Fitting a nanobody to a LAGLIDADG homing endonuclease domain protein

The surface this nanobody covers is mostly helical, with a few loop residues, and mixes hydrophobic side chains with acidic and basic ones. It belongs to a homing endonuclease LAGLIDADG domain-containing protein from Actinomycetota.

Target sequence: MARRAGRLHVAGAMLYWAEGDKGSRNSARLTNSDPDLLVMFVRFLRTYFELPNEKLRVTCNLFADHLDRQVEIEQFWLDLLELPRTCLCKSSVNVYSKYSQKKRRNKLPYGTTRVGVNSTQVVQSIYGSIQEYGGFERPDWLD

Starting nanobody: QVQLQESGGGLVQPGGSLRLSCAASGTDIKGNVMGWYRQAPGKERELVASILKSGLTQYAESVEGRFTISRDNVKNTLYLQMNSLKPEDTAMYYCRDFSRFSWGQGTQVTVSS

Folding the sequences together gives this model.
């Protein structure tokens, strides 16, 4: 029996519609700087797809002024999302930002982080849910 | 300069309660991601509770239903209410401000008969 949709299911699908990567048929990926959004996305994935931790991947996207805190930022995301370090992919660091006057660590204290899962079934279910809740069809998401 | 000062630890019997406090200065904890960690002898430091910018709370499975994290933005103080304490909860407890990645000095909680 399919799990009944609830508020989290609608919220997760709508979050993915707004913020998720819609360019892939075999990976569901969401990138954001807001810890609340990533926590909700992981709760959505865990609740509706029974994913083991080994299926989740975390990638941090950092700027040069994050470098002295890189390990701490990475561990912050892993701790918050309740994932082991084995889920951490190599971080992306924009070293050219060291020539910028922008203070990225003040506005983005944790950088941005991508949470992803490589599963065609998860992607198809999310895309189907978005179309159902949104009342439209996007055949190009499924081909 | 951020300073975090934990208090409220002590010796307590199994089944008892303690309330930890973390007084913060040099940072405004309102709207920060804050957490409580613990470290038992010979073990790695683990996150036991966090409170997000929105006020959303998360707990480790080992403490869910027994511990409650909260904050008082007027006093600039983070709290951990610990109920139904078990010997396994014995550890040094640390407050952390994730916006600055700061730690406190820790407060010892010992649960034994």
């Amino acid at each position: 029996m399919a799990r009944r949709a609830g508020r989290l299911h609608v919220a997760g699908a709508m979050l993915y519609w707004a913020e998720g990567d819609k360019g892939s048929r075999n990976s569901a990926r969401l990138t954001n700087s807001d810890p609340d959004l990533l926590v909700m996305f992981v709760r959505f994935l865990r609740t509706y797809f029974e994913l083991p931790n080994e299926k989740l991947r975390v990638t941090c996207n950092l700027f040069a002024d994050h470098l002295d805190r890189q390990v701490e930022i990475e561990q912050f995301w892993l701790d918050l999302l309740e994932l082991p370090r084995t889920c951490l992919c190599k971080s992306s660091v924009n070293v050219y930002s060291k020539y910028s006057q922008k203070k990225r660590r003040n506005k983005l204290p944790y950088g941005t982080t991508r949470v992803g899962v490589n599963s065609t079934q998860v992607v198809q279910s999310i895309y189907g849910s978005i179309q159902e809740y949104g009342g439209f069809e996007r055949p190009d998401w499924l081909d | 300069q951020v300073q975090l000062q934990e208090s409220g630890g002590g010796l307590v019997q199994p089944g008892g309660s303690l309330r930890l406090s973390c007084a913060a200065s040099g940072t405004d904890i309102k709207g920060n991601v804050m957490g409580w960690y613990r470290q038992a002898p010979g073990k790695e430091r683990e996150l036991v509770a966090s409170i997000l910018k929105s006020g959303l709370t998360q707990y480790a499975e080992s403490v869910e239903g027994r511990f409650t994290i909260s904050r008082d933005n007027v006093k600039n103080t983070l709290y951990l209410q610990m109920n139904s304490l078990k010997p396994e909860d014995t550890a040094m407890y640390y407050c952390r401000d994730f916006s600055r990645f700061s730690w406190g000095q820790g407060t010892q909680v010992t649960v034994s008969s």

All structures and binding outcomes here come from a predictive model, not from measurement. Residues are numbered sequentially along each chain, not by an antibody scheme.

The nanobody meets the target through its three binding loops, CDR1, CDR2 and CDR3, and part of its framework. Each candidate adds mutations to the baseline, the best nanobody so far; the target never changes.

1. Problem: Ser54 in CDR2 hydrogen-bonds to target Asp36, and Phe101 in CDR3 lies against target Arg69, Glu72, Ile73, Phe76 and Tyr110. What follows from Ser54 to Arg with Phe101 to Met? Solution: Computed binding goes down sharply, and the starting design remains the baseline. The model cannot place this candidate reliably, so there are no new contacts to read. Losing either the small hydroxyl side chain or the broad ring could be responsible.

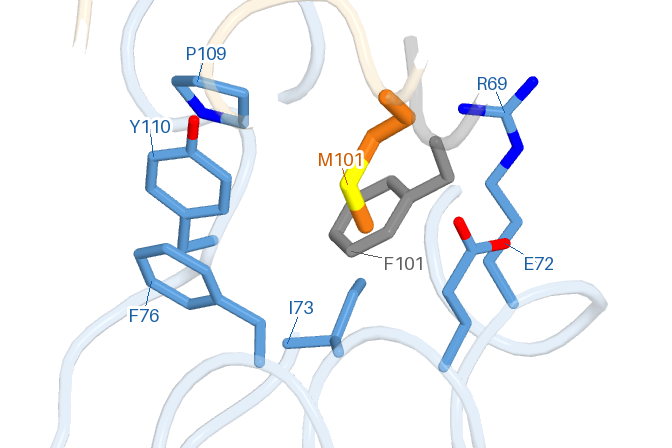
Phe101 to Met, with the old side chain gray, the new one orange, and target residues including Arg69, Ile73 and Phe76 blue. Here and below, any dashes link polar atoms that lie close in one sampled model; only those that persist from model to model count as bonds in the text.

2. Problem: Leu56 in CDR2 rests against target Arg43. How does Leu56 to Asn fare? Solution: It ranks about level, and the baseline stays. Asn56 hydrogen-bonds to target Asp36, while the backbone hydrogen bond between binder Thr57 and target Arg43 disappears. The gain and the losses may roughly cancel.

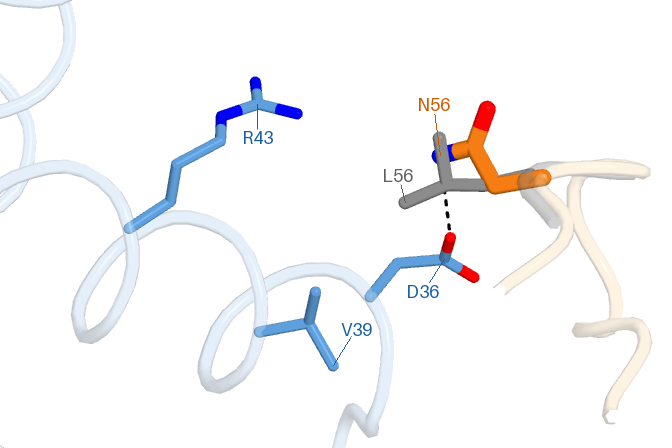
Leu56 to Asn beside target Asp36, Val39 and Arg43.

3. Problem: Phe101 to Tyr adds a hydroxyl to the ring that meets target Arg69, Glu72, Ile73, Phe76 and Tyr110. What does it do? Solution: The candidate comes out behind in the prediction and is dropped. Tyr101 keeps Arg69 and Glu72 and hydrogen-bonds to the backbone of target Pro109, but loses the other packing; binder Thr57 also loses its bond to target Arg43. The new bond apparently cannot repay the lost hydrophobic contact.

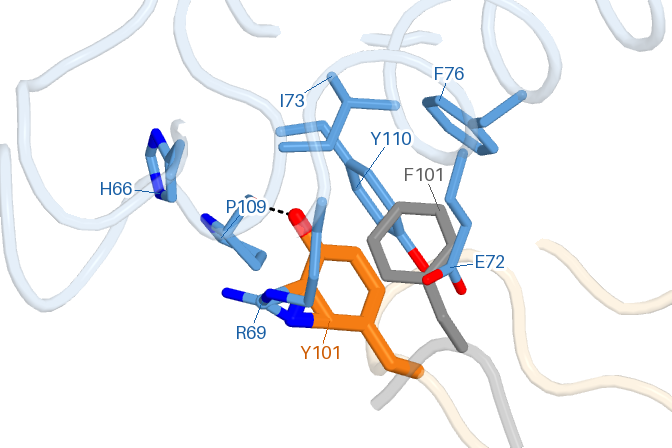
Phe101 to Tyr among target Arg69, Glu72, Ile73, Phe76, Pro109 and Tyr110.

4. Problem: Arg96 in CDR3 forms a salt bridge with target Glu72. What happens with Arg96 to Leu? Solution: Computed binding is essentially unchanged, and Arg96 stays. Leu96 and binder Trp103 settle against target Phe76, while binder Val33 leaves it and joins binder Phe98 in reaching target Leu80. The salt bridge seems replaceable by hydrophobic packing.

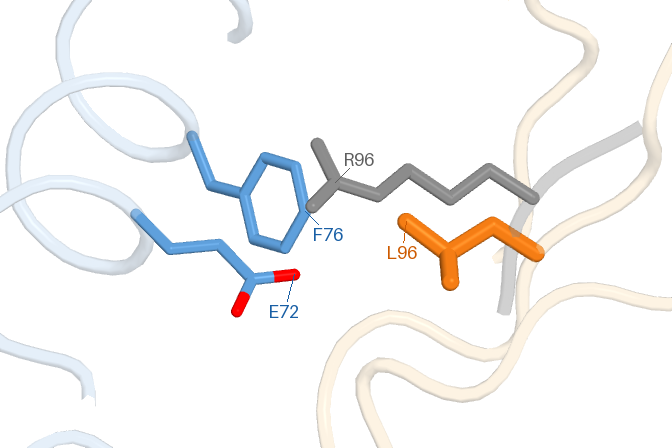
Arg96 to Leu near target Glu72 and Phe76.

5. Problem: Lys53 in CDR2 only grazes target Asp36, while Phe98 in CDR3 presses on target Phe76 and Tyr110. Where does Lys53 to Asn with Phe98 to Met rank? Solution: It ranks higher and becomes the baseline. Asn53 still only grazes Asp36, and Met98 keeps Phe76 alone. Binder Ser99 gains a hydrogen bond to Tyr110, though binder Phe101 slips off Phe76. Flexible methionine may let the loop settle differently, but neither mutation is tested separately.

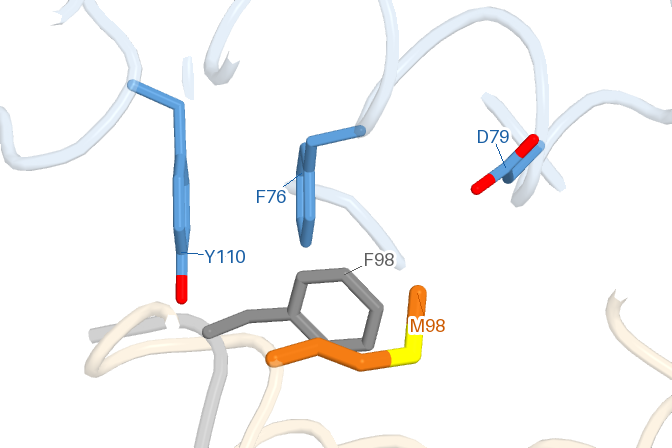
Phe98 to Met beside target Phe76, Asp79 and Tyr110.

6. Problem: Ser99 in CDR3 now hydrogen-bonds to target Tyr110. What is the effect of Ser99 to Thr? Solution: Computed binding goes up, and the mutation is carried forward. Thr99 retains the bond and also packs against Tyr110. Its extra methyl group probably adds contact with the ring without sacrificing the hydroxyl's role.

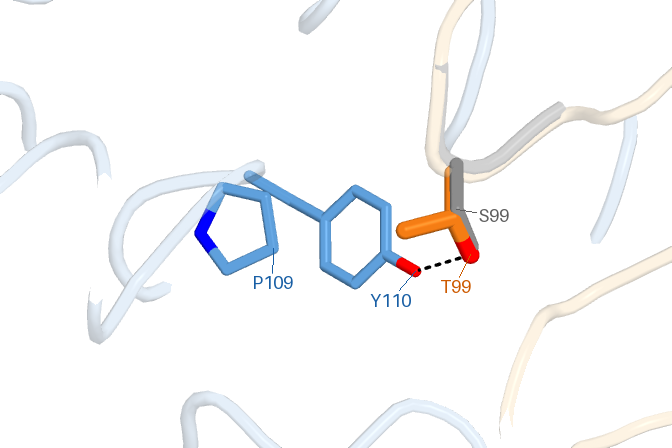
Ser99 to Thr next to target Pro109 and Tyr110.

7. Problem: In CDR2, Leu52 nestles among target Pro35, Asp36, Val39 and Leu80, Leu56 now touches Val39, and Tyr59 brushes target Glu82. How do Leu52 to Trp, Leu56 to Lys and Tyr59 to Trp fare together? Solution: The candidate is far less likely to bind, by the model, and is discarded. No dependable arrangement of the complex emerges. Tryptophan may be too bulky for position 52, although the other mutations could contribute.

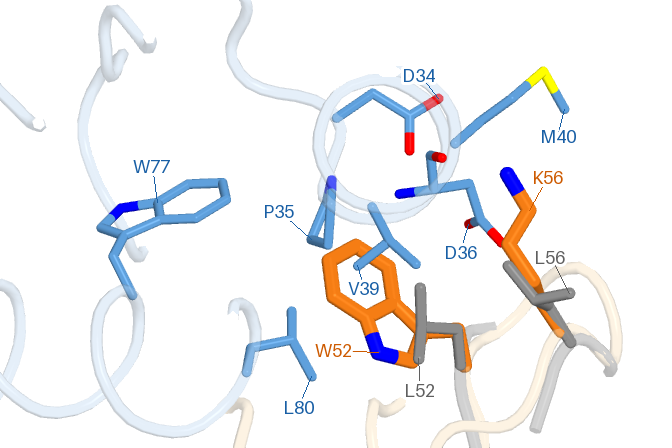
Leu52 to Trp and Leu56 to Lys, laid onto the baseline's pose near target Pro35, Asp36, Val39 and Leu80.

8. Problem: Leu56 touches target Val39, Tyr59 brushes target Glu82, and Arg96 now only skims target Asp79. What comes of Leu56 to Met, Tyr59 to Ser and Arg96 to Lys? Solution: This candidate comes out ahead in the prediction, and all three mutations enter the baseline. Met56 spans target Asp36, Val39 and Arg43, Ser59 hardly reaches Glu82, and Lys96 has no stable partner. Methionine's longer reach is a plausible explanation, but its contribution is not isolated.

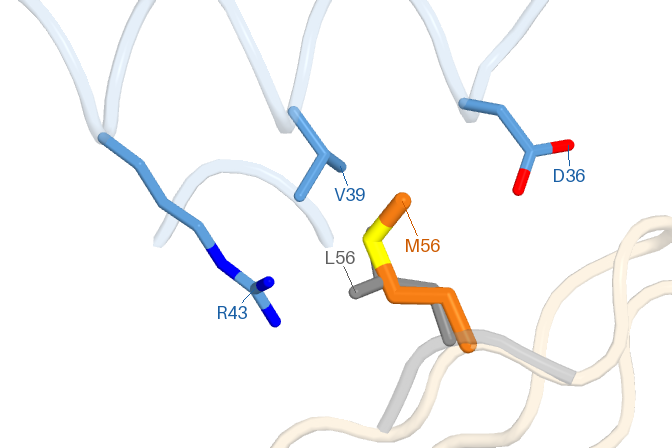
Leu56 to Met alongside target Asp36, Val39 and Arg43.

9. Problem: Asn53 lightly touches target Pro35, Asp36 and Tyr110. Thr99 lies against target Pro109 and Tyr110, hydrogen-bonding to the latter, and Phe101 again has all its original contacts. What do Asn53 to His, Thr99 to Ala and Phe101 to Met do? Solution: The candidate ranks lower and is not kept. His53 packs against Pro35 and Tyr110 and makes a backbone hydrogen bond with Asp36. However, Ala99 loses the Tyr110 bond, Met101 holds only target Glu72 and Ile73, and binder Val33 leaves Pro35. The CDR3 losses probably outweigh the gains.

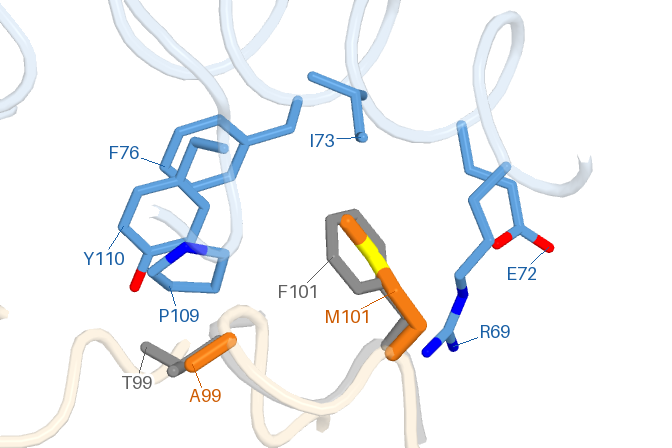
Phe101 to Met and Thr99 to Ala, with target Glu72, Ile73, Phe76, Pro109 and Tyr110.

10. Problem: Ser54 and Thr99 hydrogen-bond to target Asp36 and Tyr110, respectively. What results from Ser54 to Arg with Thr99 to Val? Solution: Computed binding goes down steeply, leaving the baseline in place. The nanobody shifts on the target. Arg54 forms salt bridges with target Asp34 and Asp36 and a backbone hydrogen bond with Asp36, while Val99, lacking a hydroxyl, only skims target Arg69 and Tyr110. The new charge pairs seem unable to compensate for the disturbed fit.

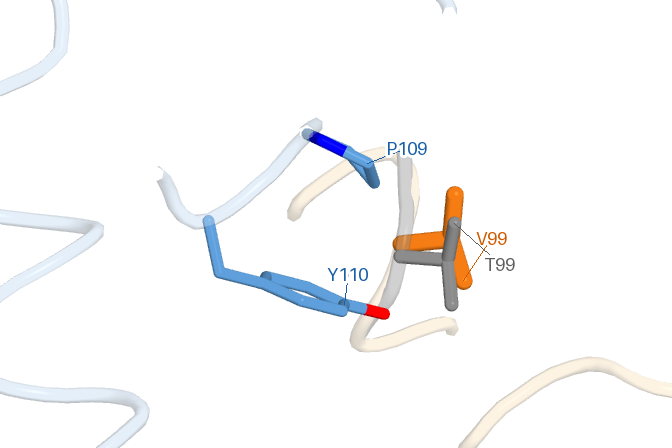
Thr99 to Val beside target Pro109 and Tyr110.

11. Problem: Arg100 in CDR3 makes a backbone hydrogen bond with target Arg69. Does Arg100 to Lys change the ranking? Solution: The prediction is about even, so Arg100 remains. Lys100 keeps the positive charge but makes only glancing contact with Arg69, suggesting that the bond contributes little.

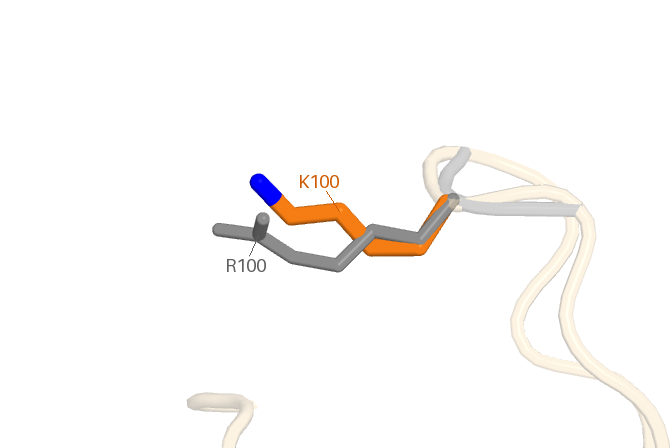
Arg100 to Lys, with no target residue near enough to draw.

12. Problem: Met56 stretches across target Asp36, Val39 and Arg43. How does Met56 to Phe compare? Solution: It is about as likely to bind, by the model, and Met56 is retained. Phe56 covers Val39 and Arg43, while binder Leu52 loses target Pro35 and binder Thr57 loses its bond to Arg43. Together with the earlier asparagine, this suggests a tolerant position.

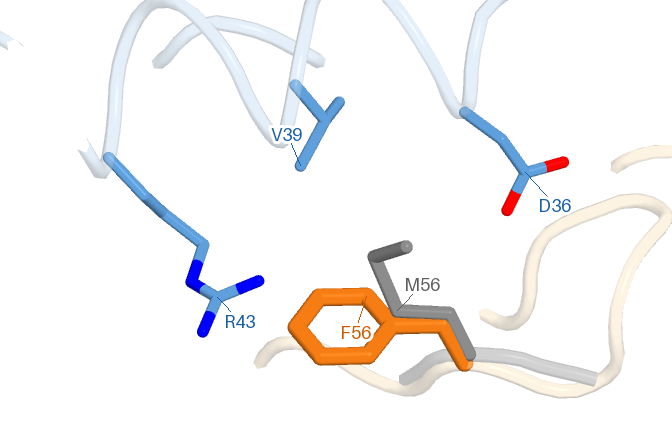
Met56 to Phe near target Asp36, Val39 and Arg43.

13. Problem: Ser54 bonds to target Asp36, Thr99 engages target Pro109 and Tyr110, and Phe101 covers the patch around target Ile73 and Phe76. What follows from Ser54 to Leu, Thr99 to Ser and Phe101 to Val? Solution: The candidate ranks far lower and is set aside. Leu54 rests on Asp36, and both it and binder Asn53 make backbone hydrogen bonds there. Ser99 touches Tyr110 without bonding to it and makes a backbone hydrogen bond with target Arg69; Val101 reaches only target Glu72. Lost ring packing and side-chain hydrogen bonds probably share the blame.

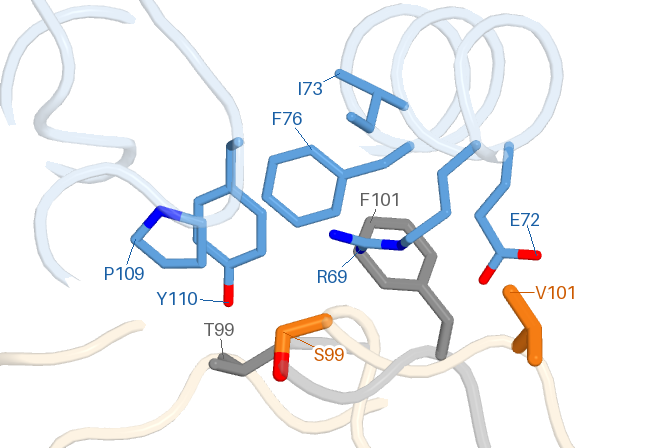
Phe101 to Val and Thr99 to Ser among target Arg69, Glu72, Ile73, Phe76 and Tyr110.

14. Problem: Met98 sits against target Phe76. What does Met98 to Trp bring? Solution: Computed binding goes down, so methionine stays. Trp98 contacts target Glu72 and Phe76, binder Lys96 gains a salt bridge with Glu72, and binder Val33 reaches target Tyr110. Meanwhile, binder Val33 and Leu52 lose target Pro35, and binder Thr99 loses target Pro109. The large ring may push other residues out of better positions.

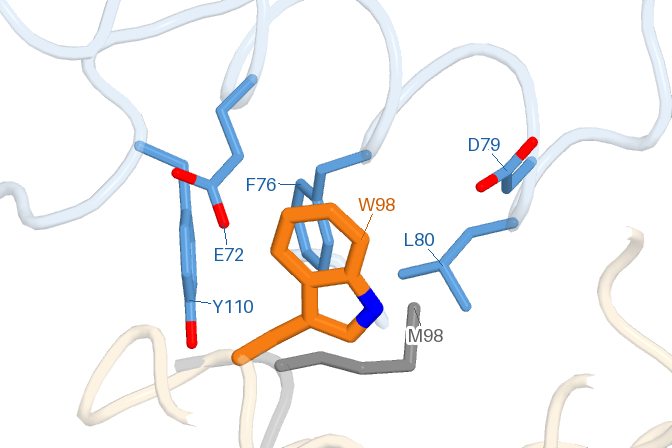
Met98 to Trp with target Glu72, Phe76, Asp79, Leu80 and Tyr110.

15. Problem: Asn53 skims target Pro35, Asp36 and Tyr110, and Thr57 in CDR2 has its backbone hydrogen bond with target Arg43. Where does Asn53 to Ala with Thr57 to Ser land? Solution: It ranks alongside the baseline, which is kept. Ala53 grazes Asp36 and Ser57 preserves the bond, though binder Thr99 leaves target Pro109. A marginal contact and a backbone bond plausibly depend little on these side chains.

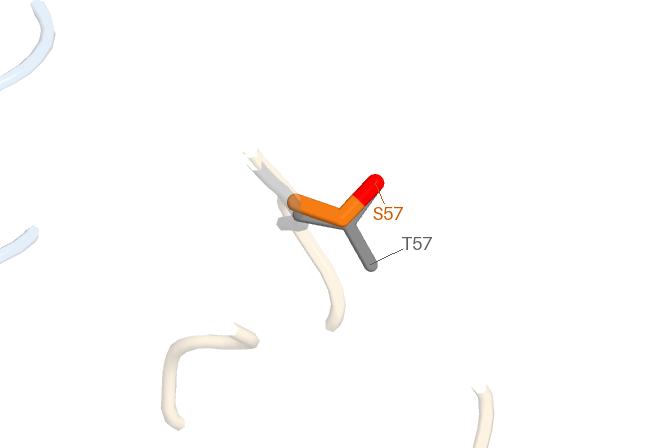
Thr57 to Ser, with no target residue within drawing distance.

16. Problem: Ser54 bonds to target Asp36, Met98 meets target Phe76, and Thr99 engages target Pro109 and Tyr110. How do Ser54 to Asn, Met98 to Tyr and Thr99 to Val perform? Solution: The candidate comes out far behind in the prediction and is dropped. Asn54 and binder Asn53 contact Asp36 through packing and backbone hydrogen bonds, and Tyr98 touches Phe76 and Tyr110. Val99 scarcely reaches Tyr110, and binder Leu52 loses target Pro35. Removing the hydroxyls at 54 and 99 may be costly, as may the bulk at 98.

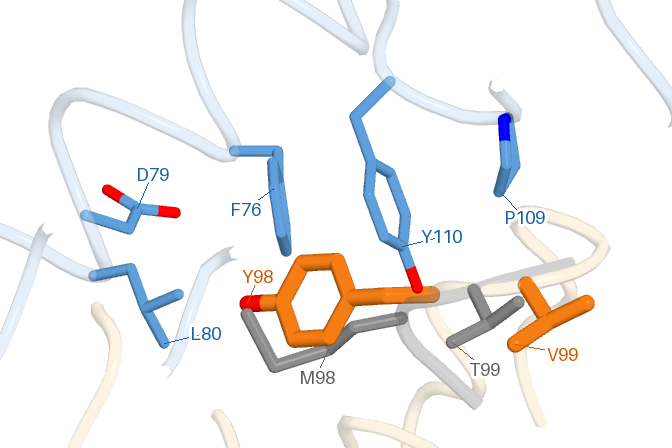
Met98 to Tyr and Thr99 to Val near target Phe76, Leu80, Pro109 and Tyr110.

17. Problem: With Ser54 bonded to target Asp36 and Met98 against target Phe76, what do Ser54 to Arg and Met98 to Val produce? Solution: By the model, this candidate is much less likely to bind, and the baseline holds. Its placement is too uncertain to assign contacts. Arg54 is suspect because it recurs in steep declines, but short, branched Val98 may also fit poorly.

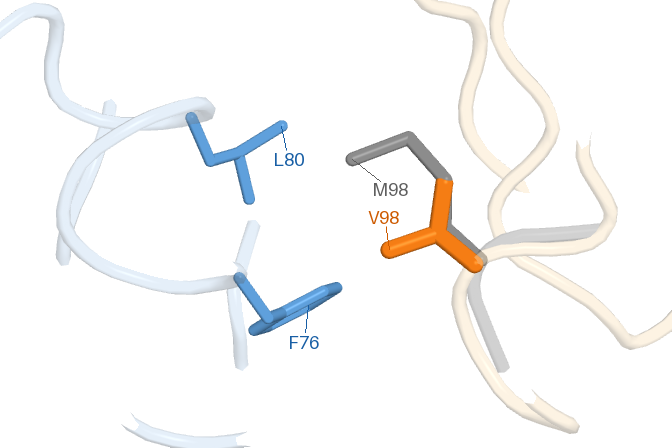
Met98 to Val, laid onto the baseline's pose beside target Phe76 and Leu80.

18. Problem: Leu52 lies among target Pro35, Asp36, Val39 and Leu80, and Ser59 brushes target Glu82. What is the effect of Leu52 to Arg with Ser59 to Tyr? Solution: The candidate ranks lower and is not adopted. Arg52 keeps Pro35 and Val39 and forms a salt bridge with Asp36 but leaves Leu80, while Tyr59 finds no lasting contact. Binder Val33 trades Pro35 for Leu80, binder Met98 also reaches Leu80, and binder Gln58 bonds to Glu82, but binder Met56 and Thr57 both lose target Arg43. Arginine may suit this largely hydrophobic spot less well than leucine, though it is not tested alone.

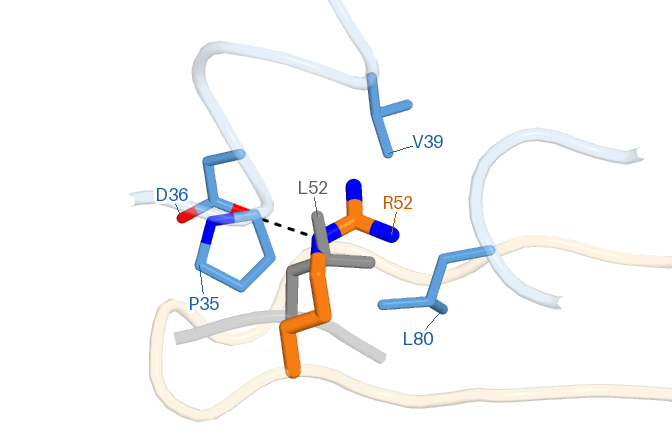
Leu52 to Arg among target Pro35, Asp36, Val39 and Leu80.

The best design overall is candidate 8, carrying Lys53 to Asn, Leu56 to Met, Tyr59 to Ser, Arg96 to Lys, Phe98 to Met and Ser99 to Thr. It ranks far higher than the start, and its interface is predicted with confidence.

Final sequence: QVQLQESGGGLVQPGGSLRLSCAASGTDIKGNVMGWYRQAPGKERELVASILNSGMTQSAESVEGRFTISRDNVKNTLYLQMNSLKPEDTAMYYCKDMTRFSWGQGTQVTVSS

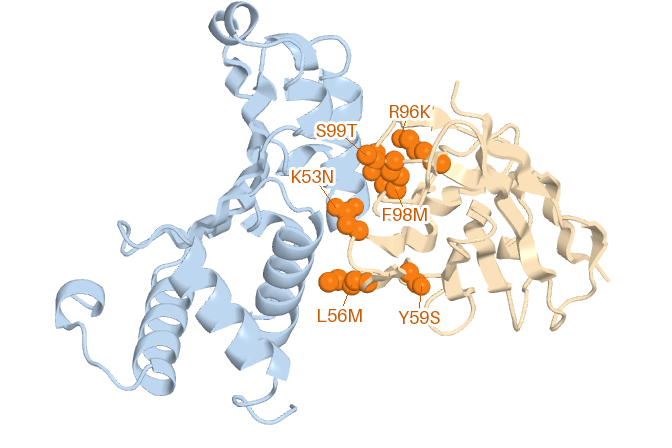
The whole final complex, with the target pale blue, the binder pale orange and side chains that differ from the start as orange spheres.

In CDR3, the predictions favor phenylalanine at 101, spread across target Arg69, Glu72, Ile73, Phe76 and Tyr110, and threonine at 99, offering Tyr110 both a hydrogen bond and packing. At 98, against target Phe76, they prefer methionine to tryptophan. A single-mutation comparison supports each choice.

In CDR2, they favor leucine at 52, against target Pro35, Val39 and Leu80, and a small serine at 54, bonded to target Asp36. Every candidate replacing Ser54 ranks far lower, although each also carries other mutations. Binder positions 53, 56, 57, 96 and 100 appear more forgiving. Binder Val33 on target Pro35 and Phe76, framework Tyr37 and Leu47 on target Asp79, and binder Gln58 on target Val39 and Leu80 complete the interface but are never varied.

The predictions argue against bulky or charged replacements at 52 and 54, removing the hydroxyl at 99, and altering the ring at 101. On this surface they favor close packing and small, well-placed hydroxyl side chains over added salt bridges.